The target is a rubrerythrin diiron-binding domain-containing protein from the archaeal class Nitrososphaeria, or possibly one domain of it. Its binding site is mostly helical, with leucine, isoleucine, alanine and tyrosine side chains lying among charged ones.

Target sequence: MSHITDTGLTNRAYDILRTLGKDADFLYDTIGKYIQDAEKDGRQDLADMWKTIKQDREKHVRLLKDALEKEIHQSVIIHNISTHFF

The starting design is a minibinder of 79 residues: NINGLSDEQIEDAGEIMLKLFRALLLSQGIPDADELIELLQEPKDEVVEKMKNGEITLIQAIQIMLAEFRRELDAYLNQ

The binder meets the target mainly through helix 1, which lies along target Tyr14, Leu17, Leu20 and Tyr28, and helix 3, which covers target Leu9, Ala13 and Ile72. Every structure and binding outcome here comes from prediction, and none has been measured. Each mutant swaps residues in the working design, the best binder so far, and is compared with it.

The Gln28→Leu mutant is predicted to underperform the working design in binding the target. The glutamine, on helix 1, rests against target His84. With leucine, the binder cannot be placed reliably on the target, so there are no new contacts to explain the loss. Gln28 stays.

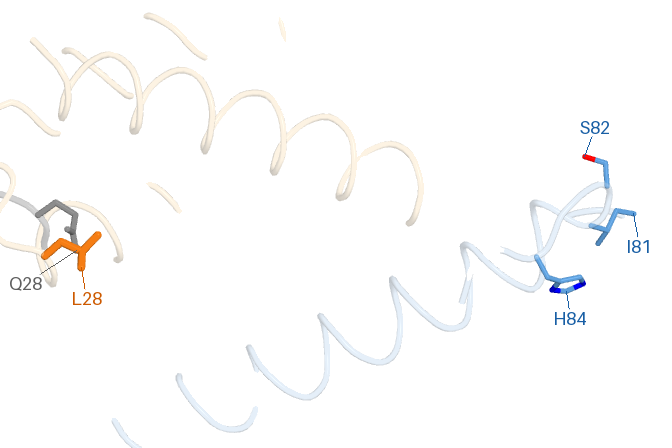
Gln28→Leu near target Ile81, Ser82 and His84, with the old side chain gray, the new one orange and target residues blue. Each close-up shows one of several predicted models, with close polar atoms joined by dashes; a bond that most other predictions lack is treated as absent in the text.

After Leu20→Val, modelled binding moves upward. Both side chains reach from helix 1 to the target's own Leu20, and valine also meets target Phe86, while binder Asn3 leaves target Thr10. Valine is still hydrophobic but one carbon smaller, which may let the helices sit together more comfortably. This mutant becomes the working design.

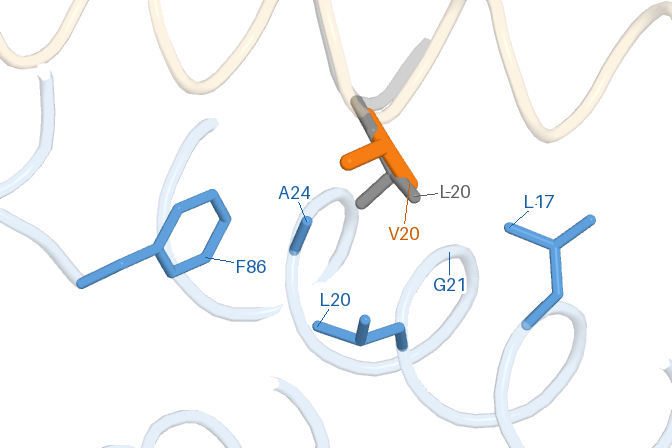
Leu20→Val beside target Leu17, Leu20, Gly21, Ala24 and Phe86.

For Ala23→Phe/Ile59→Phe, predicted affinity declines sharply. Binder Ala23, on helix 1, only grazes target Ala24, Phe85 and Phe86, while Ile59, on helix 3, nestles against target Leu9 and Ile72. The mutant yields no trustworthy complex. One or both rings may be too bulky, but their effects cannot be separated, and neither is kept.

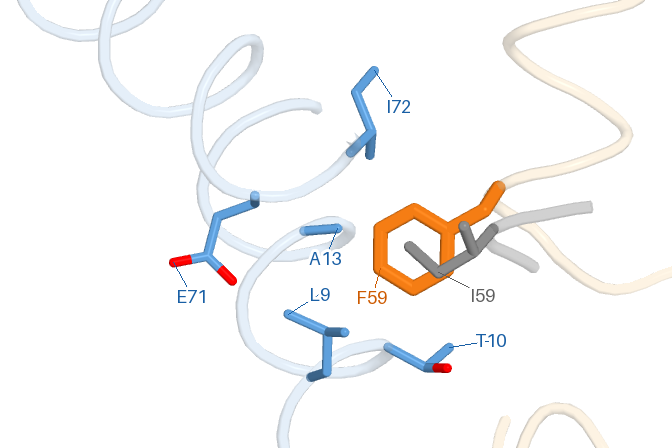
Ile59→Phe among target Leu9, Ala13, Glu71 and Ile72.

Against the working design, Gln63→Leu loses on computed affinity. The glutamine, on helix 3, forms a hydrogen bond to the backbone of target Ile72. Leucine cannot, and instead lies against target Ile72, Val76 and Ile81 as the binder shifts and its Leu66 reaches target Phe85. The added hydrophobic surface may draw the binder into a poorer position, and the swap is dropped.

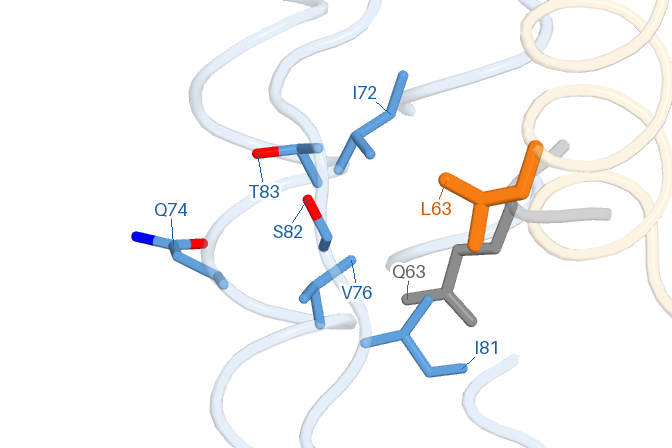
Gln63→Leu with target Ile72, Val76 and Ile81.

With Leu24→Glu/Arg71→Lys, affinity is expected to increase. On helix 1, leucine's contact with target Phe86 gives way to a salt bridge between the glutamate and target Lys65, and the binder changes position. Neither arginine nor lysine at position 71, on helix 3, makes a lasting target contact. The new charge pair is the likelier cause, though this mutant does not isolate it. Both swaps enter the working design.

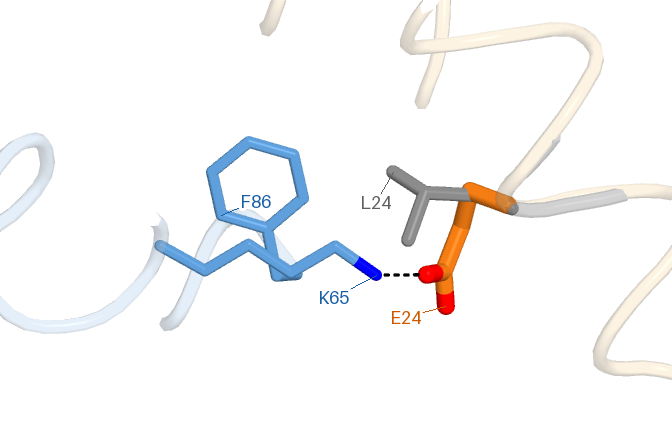
Leu24→Glu near target Lys65 and Phe86, with the old binder laid onto the new pose.

The binder carrying Ile59→Trp falls far short of the working design in predicted binding. Tryptophan keeps isoleucine's partners, target Leu9 and Ile72, adds Ala13 and Glu71, and both touches and hydrogen-bonds to target Ser75. Binder Asp12 gains a hydrogen bond to target Tyr14, while binder Gln63 loses its own to the target backbone. Touching more residues need not mean fitting better: the large indole probably crowds helix 3. Ile59 stays.

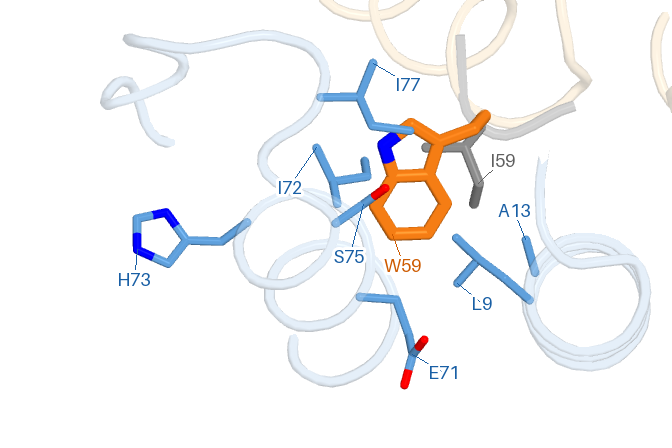
Ile59→Trp among target Leu9, Ala13, Glu71, Ile72 and Ser75.

Modelled binding moves downward after Leu58→Met. Either side chain on helix 3 sits against target Thr10, Ala13 and Tyr14, so the contacts do not explain the difference. Methionine is more flexible and may cost more to hold in place than the branched leucine, which is retained.

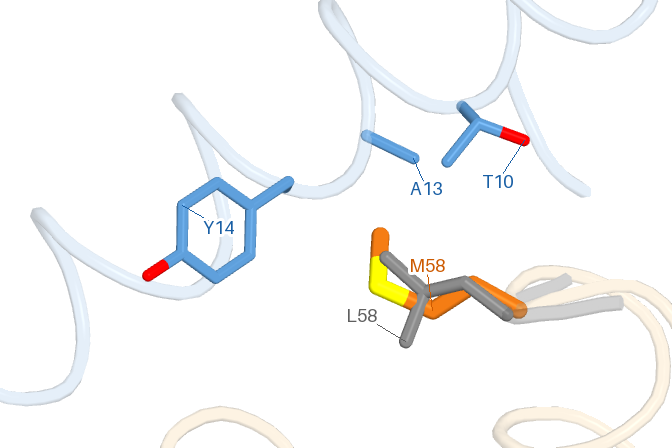
Leu58→Met against target Thr10, Ala13 and Tyr14.

For Glu24→Tyr/Arg70→Lys, computed affinity declines. Tyrosine gives up the salt bridge to target Lys65 and leans on target Phe85 and Phe86. On helix 3, the arginine just brushes target Phe86 and the lysine has no steady partner, while binder Gln63 gains packing against target Ile72. The lost charge pair is the more plausible cause, and neither swap is carried forward.

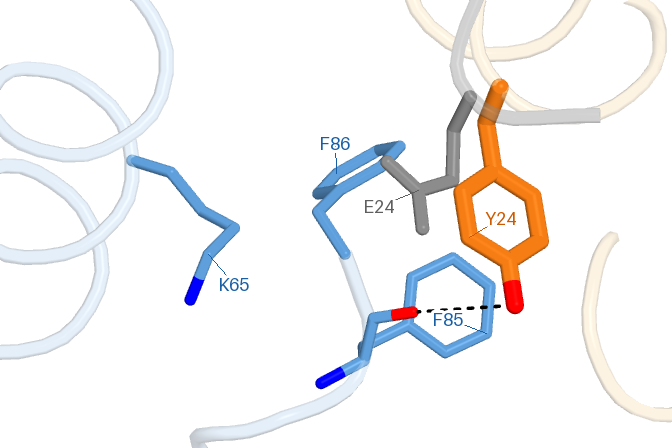
Glu24→Tyr near target Lys65, Phe85 and Phe86.

The Leu5→Thr/Leu66→Tyr mutant loses heavily on predicted affinity. Binder Leu5, in the loop before helix 1, covers target Thr10 and Tyr14, whereas the smaller, more polar threonine touches target Leu9. On helix 3, Leu66 meets target Phe85, but tyrosine finds no stable contact, and the binder shifts. Losing either leucine's packing could be responsible, and both leucines remain.

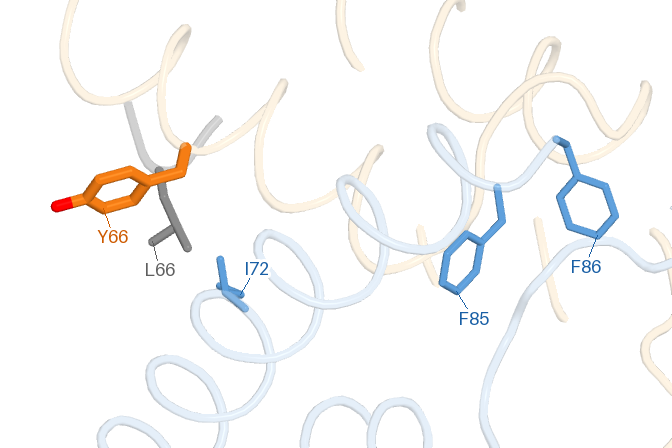
Leu66→Tyr with target Ile72, Phe85 and Phe86.

With Ile16→Asp/Gln63→Ala, affinity is predicted to increase. On helix 1, aspartate keeps isoleucine's contacts with target Leu17 and Arg18, adds Gly21 and forms a salt bridge with that arginine. Binder Asp12 also settles against target Arg18, and binder Lys19 against target Gly21. Alanine gives up glutamine's hydrogen bond to target Ile72 and its contact with target Ile78, so these appear dispensable. A polar residue may suit the arginine's surroundings, but neither swap can take sole credit. Both join the working design.

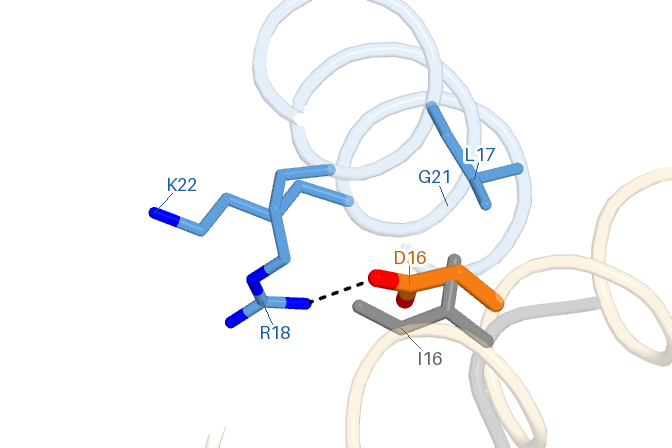
Ile16→Asp beside target Leu17, Arg18, Gly21 and Lys22.

Carrying Glu24→Tyr alone, the binder is predicted to underperform the working design. Tyrosine rests on target Phe86, and the salt bridge to target Lys65 is gone. With no second swap involved, the loss belongs to this position. Leucine also touches that phenylalanine, which suggests that pairing with the lysine is worth more here than hydrophobic contact. Glu24 stays.

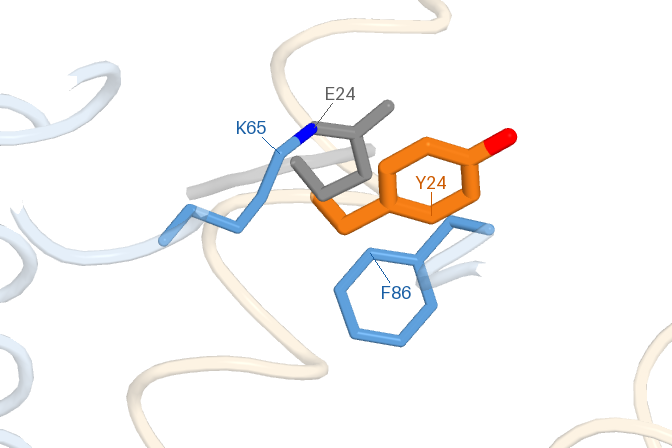
Glu24→Tyr with target Lys65 and Phe86.

After Leu26→Ser/Ile59→Val, modelled binding moves neither up nor down to any clear degree. Serine on helix 1 still touches target Tyr28, and valine holds target Leu9 and Ile72 while losing Ala13. The salt bridge from binder Lys19 to target Asp25 also disappears. The smaller side chains seem tolerable, at least together, perhaps because their main partners remain. The working design is unchanged.

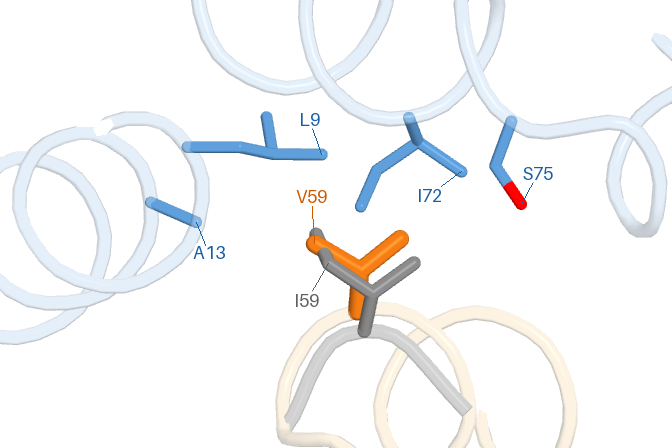
Ile59→Val among target Leu9, Ala13, Ile72 and Ser75.

Predicted affinity declines for Asp12→Trp/Ile62→Tyr. On helix 1, tryptophan lies against target Arg18 as aspartate does, though without the complementary charge. On helix 3, tyrosine keeps target Ile72 but trades Leu17 for Leu68. Binder Leu58 and Ile59 lose target Thr10 and Leu9 respectively, while binder Asn3 gains that threonine and Ile59 gains target Glu71. The tyrosine ring may unsettle its neighbours, though either swap could contribute. Both are dropped.

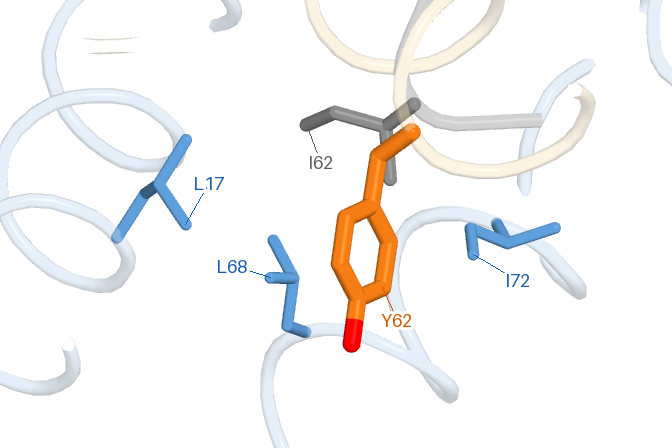
Ile62→Tyr beside target Leu17, Leu68 and Ile72.

Against the working design, Gln9→Tyr/Ile64→Met loses on modelled affinity. Tyrosine on helix 1 meets target Tyr14 just as glutamine does, and position 64 on helix 3 has no lasting target contact in either form. Binder Ile59 picks up target Glu71. These contacts offer no clear reason for the loss, and the pair is set aside.

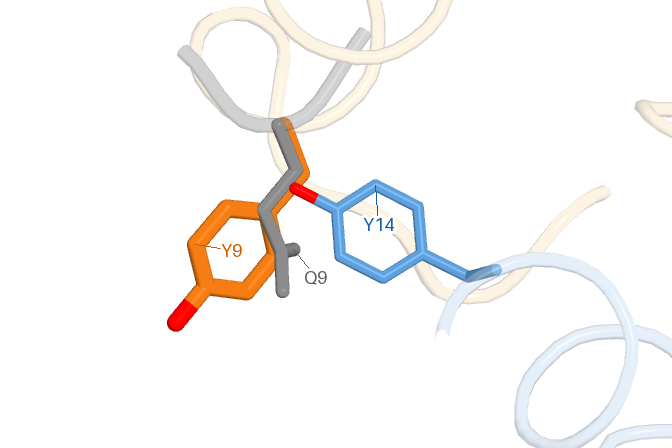
Gln9→Tyr against target Tyr14.

With Asp16→Asn, affinity is expected to stay about level. Asparagine has nearly the same shape and keeps target Leu17, Arg18 and Gly21, but it is neutral and forms no salt bridge. Binder Asp12 turns from target Arg18 to a hydrogen bond with target Tyr14. A small polar side chain may therefore be enough at position 16, with or without charge. The working design keeps Asp16.

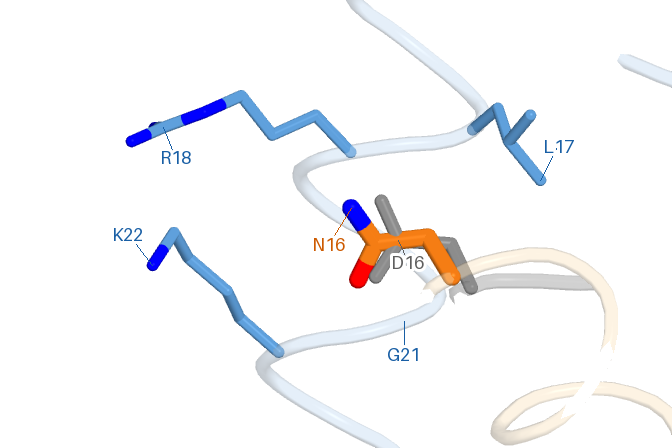
Asp16→Asn beside target Leu17, Arg18, Gly21 and Lys22.

The Lys19→Tyr/Ala23→Lys mutant is predicted to bind far more weakly than the working design. On helix 1, tyrosine still touches target Gly21 and Asp25 but cannot form the salt bridge. Where alanine fits against target Ala24 and Tyr28, the long lysine meets Ala24 and Leu27. Binder Arg22 leaves its salt bridge with target Asp29 to lie on Tyr28, and binder Asn3 reaches target Thr10. Since Leu26→Ser/Ile59→Val loses the bridge to target Asp25 at no clear cost, crowding or the loss of both bridges is a likelier explanation. Neither swap is kept.

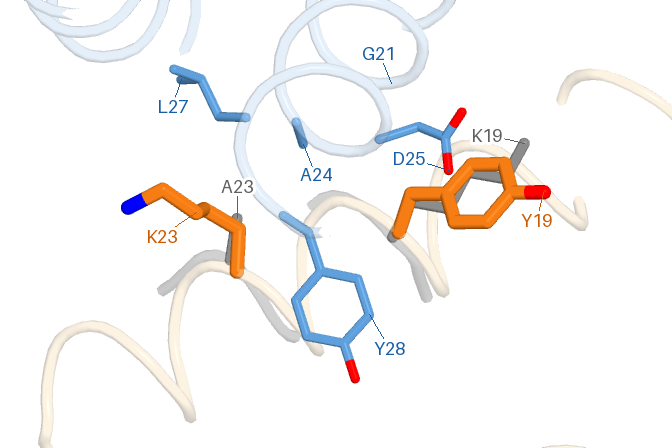
Lys19→Tyr/Ala23→Lys along target Gly21, Ala24, Asp25, Leu27 and Tyr28.

Computed binding moves downward after Ile62→Met. Methionine retains target Leu17 and Ile72 and extends to Leu68, while binder Leu58 loses target Thr10. The mutant with tyrosine here shows that same gain and loss, suggesting that a longer side chain disturbs the seating of helix 3. Ile62 stays.

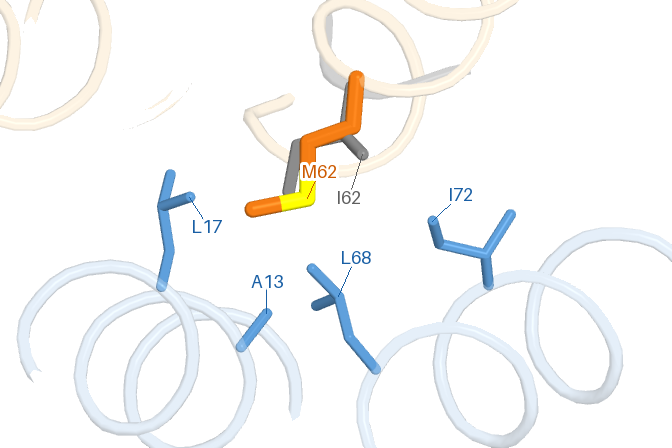
Ile62→Met among target Ala13, Leu17, Leu68 and Ile72.

For Asn3→Asp/Gln60→Phe, predicted affinity declines. The loop asparagine only skims target Thr10, and aspartate does little more with Thr10 and Asn11. On helix 3, phenylalanine reaches target Ile77 and Ile78, where glutamine has no steady partner, and binder Arg70 gains a hydrogen bond to the backbone of target Phe85. However, binder Leu5 loses target Thr10, and binder Ile59 exchanges target Ile72 for Glu71. The new peripheral contacts may come at the expense of central ones, and both swaps are dropped.

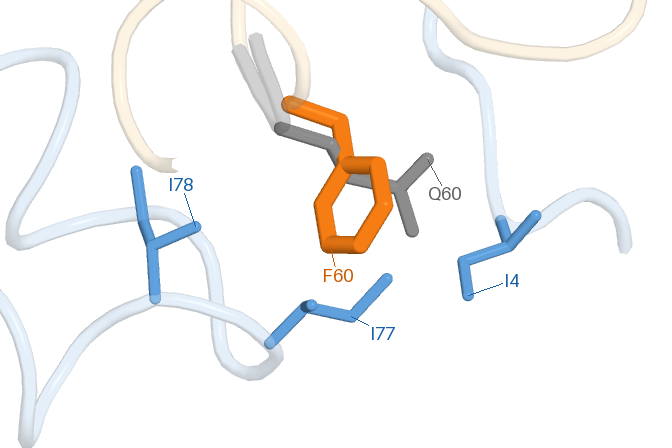
Gln60→Phe near target Ile4, Ile77 and Ile78.

The Val20→Ala/Ile59→Gln mutant loses to the working design on computed affinity. Alanine still touches target Leu20, with less surface to offer, and binder Phe21 gains target Phe85. Glutamine keeps target Leu9 and Ile72 but trades Ala13 for Ser75, placing a polar amide among hydrophobic neighbours. Either change could weaken the packing, and neither is kept.

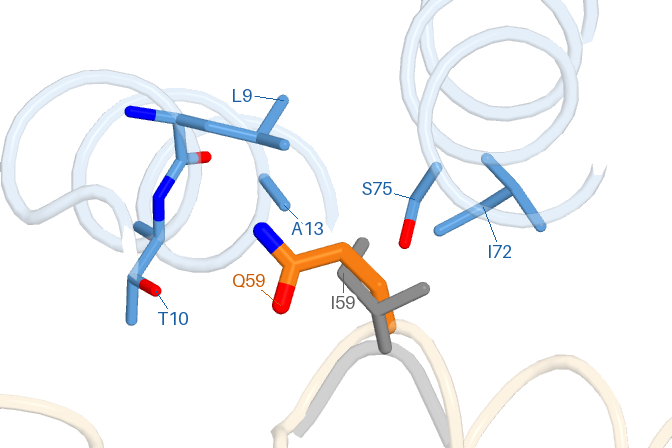
Ile59→Gln among target Leu9, Ala13, Ile72 and Ser75.

The best design overall carries Ile16→Asp/Leu20→Val/Leu24→Glu/Gln63→Ala/Arg71→Lys. It is predicted to bind far better than the starting design, and its interface is modelled with confidence.

Final sequence: NINGLSDEQIEDAGEDMLKVFRAELLSQGIPDADELIELLQEPKDEVVEKMKNGEITLIQAIAIMLAEFRKELDAYLNQ

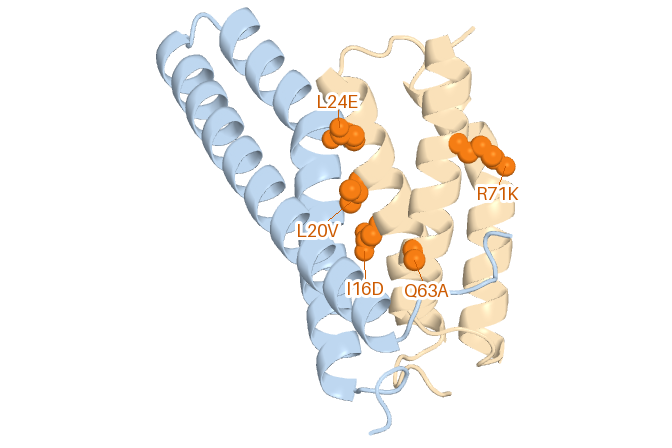
The whole final complex, with the target pale blue, the binder pale orange and side chains that differ from the start as orange spheres.

Against this target, the predictions favor a centre of compact, branched hydrophobic side chains. On binder helix 3, that means Leu58 against target Thr10, Ala13 and Tyr14, Ile59 (or perhaps valine) against target Leu9 and Ile72, and Ile62 against target Leu17 and Ile72. On helix 1, valine is preferred to leucine opposite target Leu20. The best design also keeps binder Met17 on target Leu17, the small Ala23 against target Ala24 and Tyr28, and binder Leu5, Gln9 and Ala13 around target Tyr14.

Around that centre, the predictions favor polar residues on helix 1 that complement the target's charges. Binder Glu24, paired with target Lys65, has the clearest support. Position 16 takes aspartate or asparagine beside target Arg18, and binder Lys19 and Arg22 pair with target Asp25 and Asp29, though their separate worth is uncertain.

The predictions disfavor tryptophan at binder position 59, methionine at 58 or 62, tyrosine at 24, and leucine at 28 or 63. Paired swaps also cast doubt on bulk at 23, phenylalanine or glutamine at 59, tyrosine at 62, and replacing the leucines at 5 and 66. At this site, a side chain that fits the existing packing tends to fare better in the models than a larger one that reaches more of the target.